# A minibinder on the surface of a DUF1579 protein

The target is a bacterial DUF1579 domain-containing protein, or possibly one domain of it, and the binder is an 87-residue miniprotein.

Target sequence: MHEETGKEHQWLQGLVGNWSFEGECIMGPDQPPSRMSGAETVRALGDRWVICESTTPMPEMGTATNLLSLGFDPAKGKFVGTFMSSAMNALWVYEGTLDAGGTVLTLDTEGPSMTGEGRARYQDIIELKPSGERGFSSRIEMPDGQWVTFMTSTYVKKA

Starting binder: PKVRLKLRVKGEDYEKIKESDKETGDELLENAGKELVRQIKEKIKIKEEDIESAEVEFEGLDTSDKLFHKMMSYVFFLHIIKKELEK

Modelled complex:
Amino acid sequence: MHEETGKEHQWLQGLVGNWSFEGECIMGPDQPPSRMSGAETVRALGDRWVICESTTPMPEMGTATNLLSLGFDPAKGKFVGTFMSSAMNALWVYEGTLDAGGTVLTLDTEGPSMTGEGRARYQDIIELKPSGERGFSSRIEMPDGQWVTFMTSTYVKKA
Amino acid sequence: PKVRLKLRVKGEDYEKIKESDKETGDELLENAGKELVRQIKEKIKIKEEDIESAEVEFEGLDTSDKLFHKMMSYVFFLHIIKKELEK
């Protein structure tokens, strides 16, 4: 059975391509935010999904390799996906929404608590700019309800 | 002048955080961070820009194999410091 695709599936196809990125991540005590860079290849999986494979050098850990899958589930009315990294054991599972302007996808997920055993709320935010550049950020919800960004990066398509 | 801040969590305090539900553990760490900043402000006048580094150390515990947890605890501590310095 062949289901129809819609504008959300089409929006994801805009991510397809080869990208380089540069960004910053808060890494730990006694250091300024770490500069990070890397490459990402985004491939279509049919018309409904994209698969994003990236690599980034990590101090003292070598190169991390990452796999991000993204789709849209019309029955839920939500973007869906997963994230895996060679540097982590956790499987991150997303549900997300695109803003009214069709430029910012906010992916909600849960992950490890900051201070003990348990779960915390995280968001990964993808902005597909009219210029063709792509923004990315990660933030965590603090106990006081405020969101704190701990990673940002900018992606530029390669020739 | 540049200031370096360090919050040391004793083993027994960490066990309280670890054994409590998540909200209680976060509250214990938050209160310790607030108290540290309060004590420092009583002794010297500092601003966020004066902070050269900040860290959390769990005394008597080896956390070297929990990089992501250490990173997020550091993010939390920086958040506490920022809020207390804005008062």

The starting design lays its second helix across a largely hydrophobic surface. Binder F68, M72, V75 and F76 meet target side chains that include W92, M114, Y122, M142 and F150, while binder H79 and K83 reach target D144. On one flank, the binder's first helix touches the target loop around T115. On the other, its third strand runs beside target P29 and D30.

All structures and binding effects here are computed from modelled interfaces, not measured. Each variant is built on the best design so far, called the current lead, and compared with it.

## The interface helix and its neighbours

The first edit is F68K, in helix 2, where the phenylalanine rests against target W92, P112 and Y122. This variant is predicted to bind far more weakly than the starting design, which remains the current lead. The model cannot place it on the target with confidence. A likely reason is that lysine loses the ring's broad contact and brings a charge into a nonpolar patch.

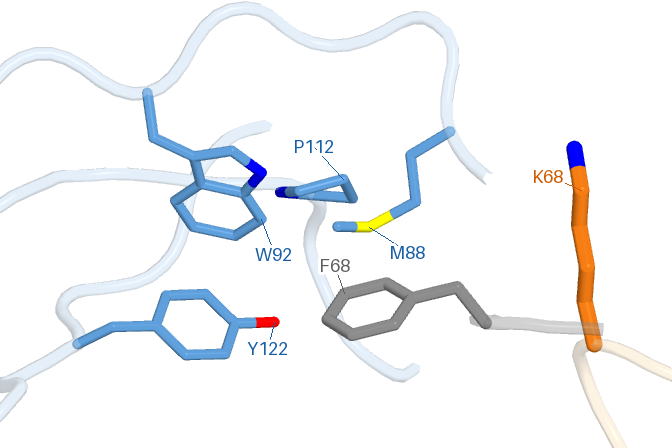
F68K near target M88, W92, P112 and Y122, with the old side chain in gray, the new one in orange and target residues in blue. In every panel, a dashed line is a polar contact in that particular model; the text counts only contacts that most of the models share.

The next variant pairs L29A with L78P. Binder L29, in helix 1, leans on target T115, while L78, in helix 2, makes no lasting contact with the target. Predicted affinity falls steeply, and no reliable pose emerges. Proline lacks the backbone NH that a helix needs and may distort helix 2, but the shortened side chain at 29 could also be responsible.

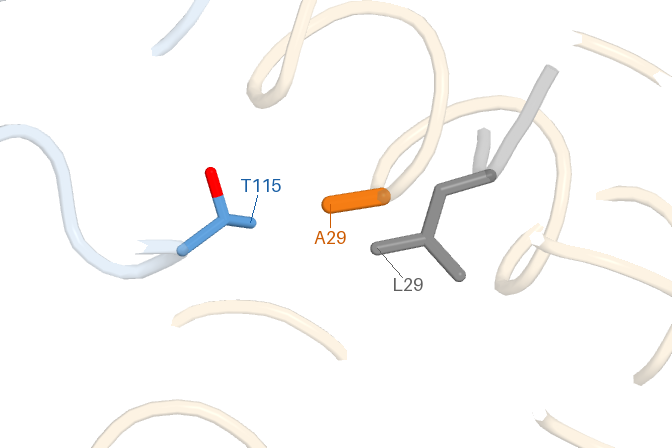
L29A beside target T115.

I46F and F76Y also come together. I46 is a binder loop residue with no regular target contact, and F76, in helix 2, lies against target M114, T115, M142 and P143. Adding the pair should make binding tighter, and both edits enter the current lead.

F46 still makes no steady contact. Y76 keeps to target M114, M142 and P143 but leaves T115. Elsewhere, binder S64 and D65 gain hydrogen bonds to target N89, while binder M72 and S73 lose touch with target M114. Tyrosine may suit a site where a ring is useful and a hydroxyl can reach water, though neither edit can take the credit alone.

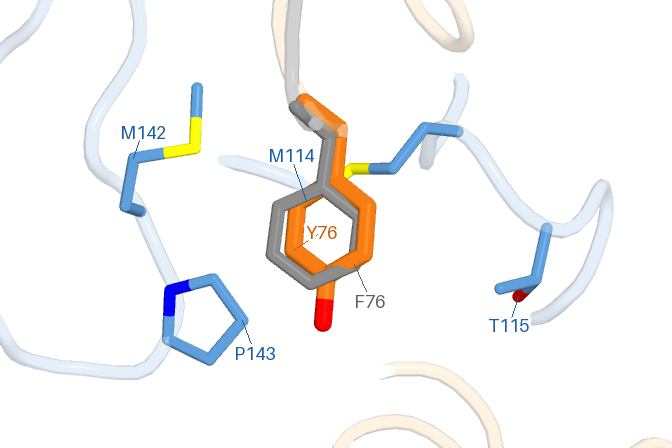
F76Y among target M114, T115, M142 and P143.

## Strand 3 and its surroundings

E55N changes a strand 3 glutamate that touches target P29 and, in the starting model, sits near the like charge of target D30. In the predictions, this variant underperforms the current lead and is set aside. N55 only grazes P29. Removing a repulsion sounds helpful, but the longer side chain's contact with the proline may be worth more.

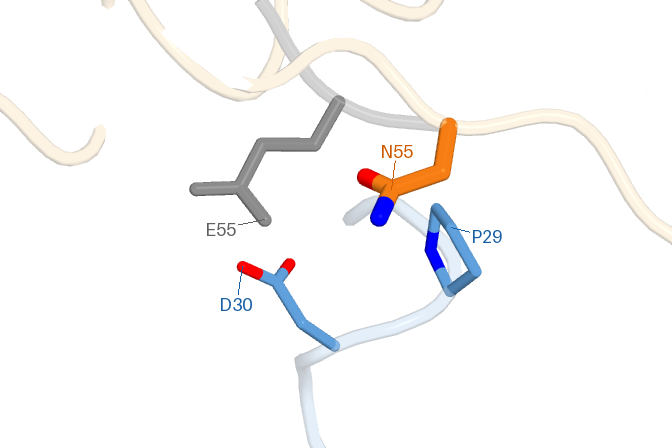
E55N next to target P29 and D30.

K45P alters a binder loop residue that has no persistent contact with the target. Computed affinity declines, so the lysine stays. P45 does not engage the target either, yet binder Y14, E55 and S64 lose contacts. The local picture does not explain this, although a stiffer loop could shift other parts of the binder.

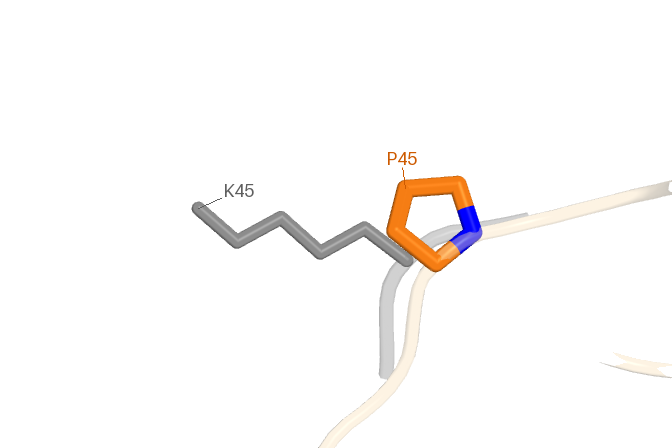
K45P, with no target residue close enough to be drawn.

The following variant combines A54G and V75A. A54, in strand 3, just brushes target P29, while V75, in helix 2, nestles against target I26, V148 and F150. Together the edits should make binding much weaker, and the model finds no convincing pose. Alanine could leave a hydrophobic gap, and glycine could loosen the strand. Either or both may be at work.

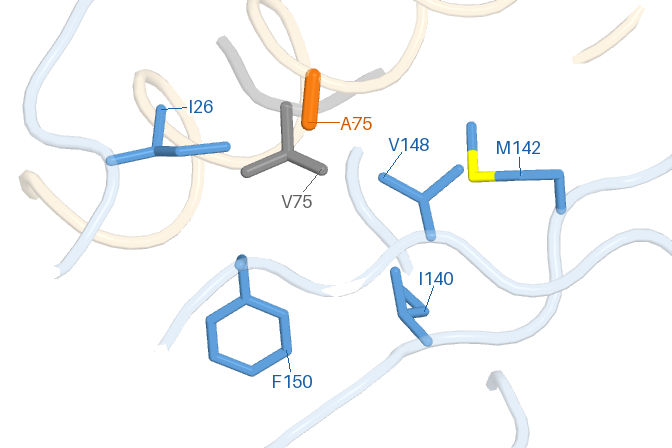
V75A among target I26, I140, M142, V148 and F150.

S53Y replaces a strand 3 serine that, in the current lead, scarcely reaches target P29. This binder is predicted to outperform the current lead and takes its place. Y53 packs against P29, and binder K70 gains a salt bridge to target D30. Aromatic rings often sit well against proline, so the tyrosine probably supplies contact that serine is too small to make.

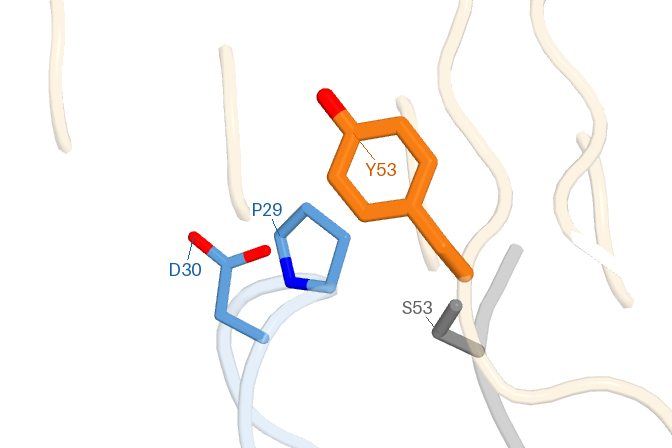
S53Y beside target P29 and D30.

## The rim of the interface

H79Y lies toward the end of helix 2. The histidine touches target M142, Q146 and V148 and hydrogen-bonds to target D144. Modelled affinity improves, and the edit joins the current lead.

Y79 keeps the same partners and the hydrogen bond. Its larger ring may cover them better, but contacts also change farther away: binder G25 and D26 gain hydrogen bonds to target E117 and S113, while binder Y14, I17 and K18 lose their hold on that loop. The gain may not be purely local.

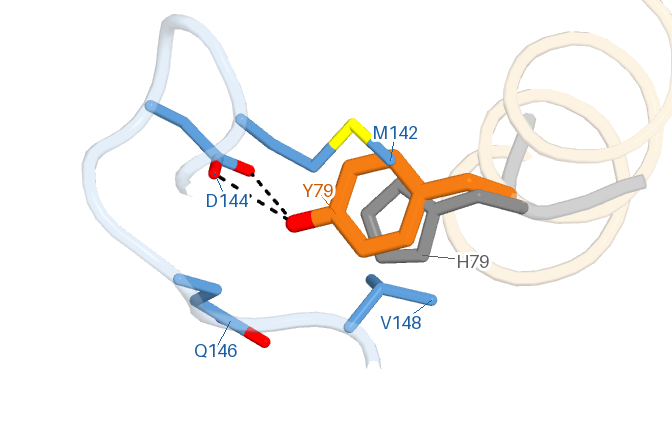
H79Y with target M142, D144, Q146 and V148.

E52S changes a strand 3 glutamate that only skims target P29 and D30. The edit should make little difference to binding, and it is not carried forward. S52 forms a backbone-to-backbone hydrogen bond with D30, a reminder that a new bond in a model need not bring a predicted gain.

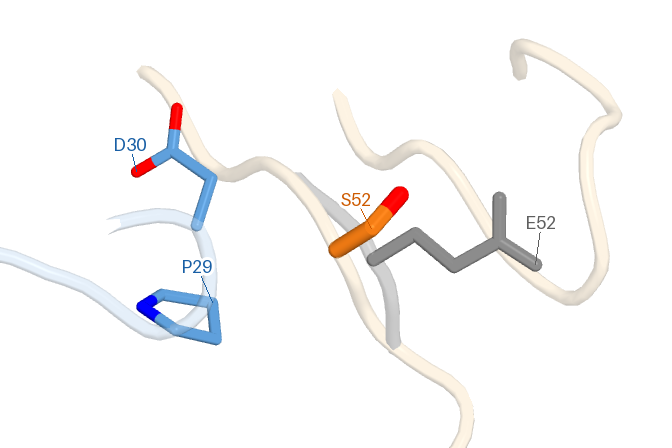
E52S near target P29 and D30.

## Where the helices meet the target's loops

D26W and Y74L alter opposite flanks. Binder D26, in helix 1, hydrogen-bonds to target S113 and T115 and touches M114. Binder Y74, in helix 2, lies on target M27 and G28 and hydrogen-bonds to the G28 backbone. The variant is predicted to fall far short of the current lead.

The pose shifts, leaving W26 against target P143 and L74 against M27 alone. Both positions lose their hydrogen bonds, and binder G25, F58 and L61 come away from the target loop holding T115 and E117. Hydrophobic replacements seem a poor trade for these polar anchors, though the two effects cannot be separated.

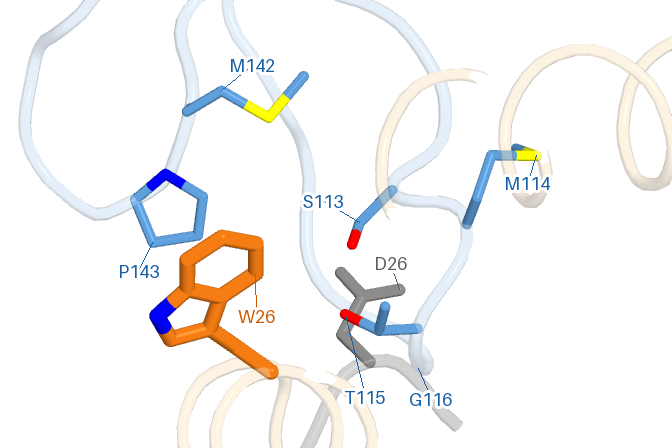
D26W near target S113, M114, T115, G116, M142 and P143.

T63V comes paired with Y79H. T63, in a binder loop, makes only glancing contact with target T115, while Y79 covers target M142, Q146 and V148 and bonds to D144. Predicted affinity drops sharply, and neither edit is kept.

V63 has no steady target contact. H79 retains the hydrogen bond to D144 but no longer packs against it, and binder D26 loses part of its grip on target S113 to T115. The reversal at 79 may contribute, as may the loss of a loop hydroxyl at 63.

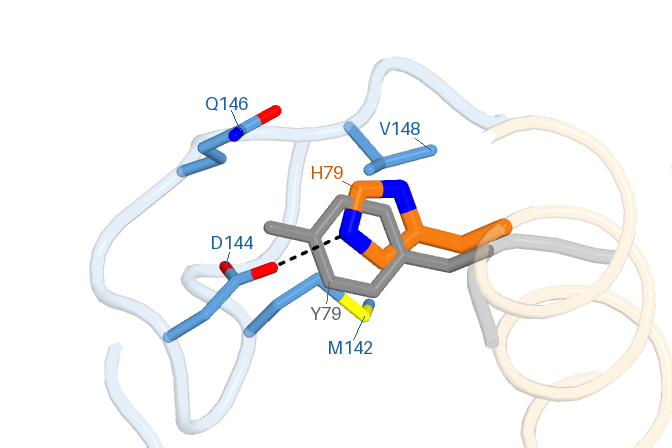
Y79H beside target M142, D144, Q146 and V148.

## Along strand 3 and across to helix 2

I51P edits a strand 3 isoleucine that rests on target P29. It should make binding far weaker, and the variant has no dependable pose. Isoleucine favors strands and offers a branched hydrophobic surface. Losing it may cost both packing and local structure, with proline's missing backbone NH a possible extra burden.

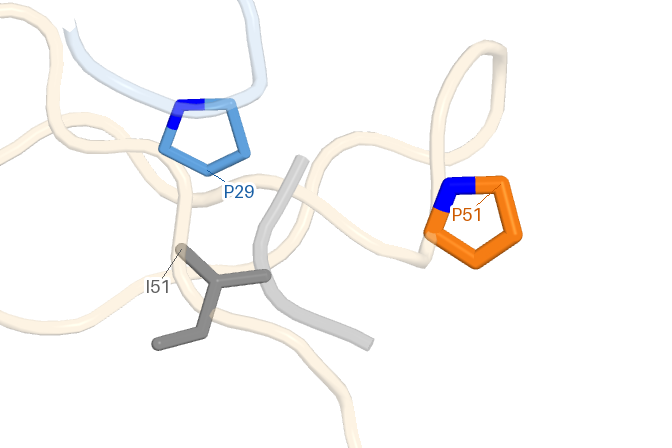
I51P next to target P29.

F58M changes another strand 3 residue, whose ring presses on target T115. This binder is predicted to roughly match the current lead, which stays unchanged. M58 hardly meets T115, but binder L61 picks up that contact and may compensate.

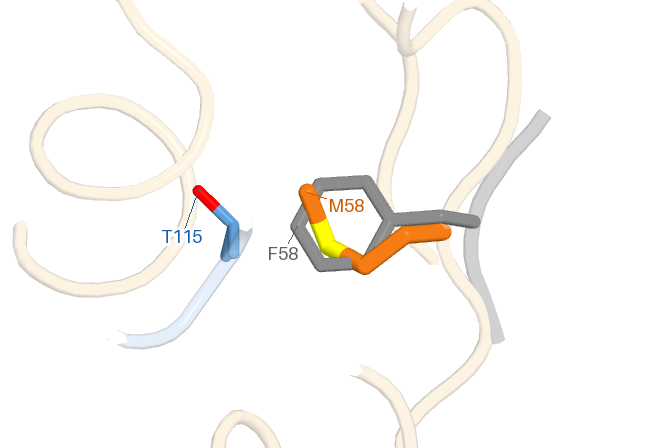
F58M beside target T115.

I51Q again replaces the binder isoleucine that sits against target P29. Computed affinity falls a long way, and the model cannot settle on a pose. Glutamine keeps an ordinary backbone, so proline's geometry cannot explain both results here. The shared loss of a hydrophobic side chain is the simpler inference, whether it matters for the target contact or for the binder's fold.

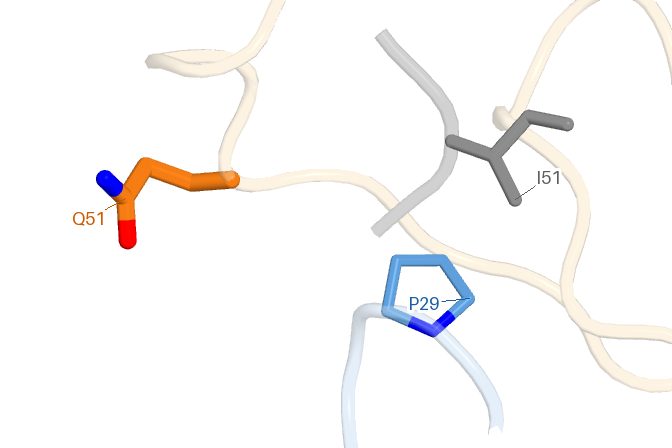
I51Q next to target P29.

F58M and Y79H together replace the binder ring on target T115 and the one on target M142, D144, Q146 and V148. Binding should be about the same, and the current lead stands.

M58 again makes little contact with T115, while H79 keeps its hydrogen bond to D144. New contacts from binder E55, M71 and K83 may offset any loss. Histidine is tolerated here, so tyrosine's advantage appears to depend on context. That casts suspicion on T63V in the earlier pair, though it was never tried alone.

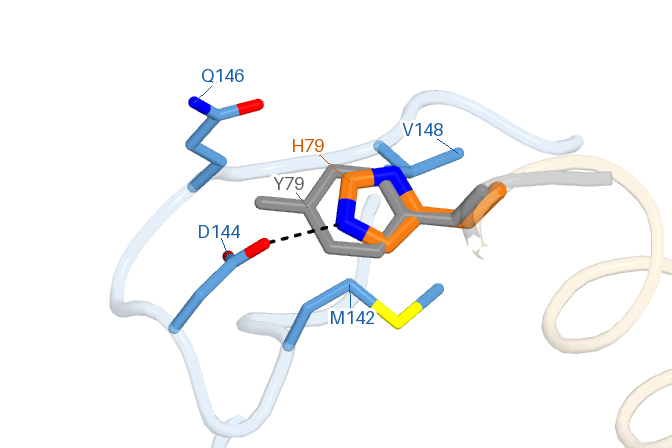
Y79H among target M142, D144, Q146 and V148.

## The assembled interface

The best design carries I46F, S53Y, F76Y and H79Y. It is predicted to bind far better than the start, with a confidently modelled interface.

Final binder: PKVRLKLRVKGEDYEKIKESDKETGDELLENAGKELVRQIKEKIKFKEEDIEYAEVEFEGLDTSDKLFHKMMSYVYFLYIIKKELEK

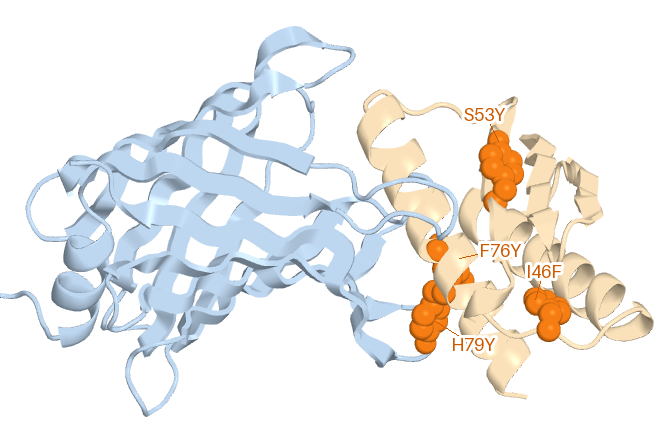
The final complex, with the target in pale blue, the binder in pale orange and the changed side chains as orange spheres.

## What this target wants

The predictions favor a hydrophobic face on helix 2. Binder F68 sits against target M88, W92 and Y122, and binder M71, M72 and V75 gather around target F150. Rings suit binder positions 76 and 79, near target M142, with 79 also offering a hydrogen bond to target D144. Tyrosine has a modelled edge there, although histidine can serve.

Beside target P29 and D30, the predictions favor a hydrophobic residue at binder position 51, tyrosine at 53 and glutamate over asparagine at 55. Binder D26, H69 and Y74 supply hydrogen bonds to the flanking target loops and look worth preserving. Binder positions 52 and 58 tolerate the edits tried.

The models argue against lysine at binder position 68, proline or glutamine at 51, and proline at 45, even though that residue makes no steady target contact. Shrinking V75, replacing the polar anchors at 26 and 74, putting valine at 63 and placing proline in helix 2 also look risky, though that evidence comes only from paired edits.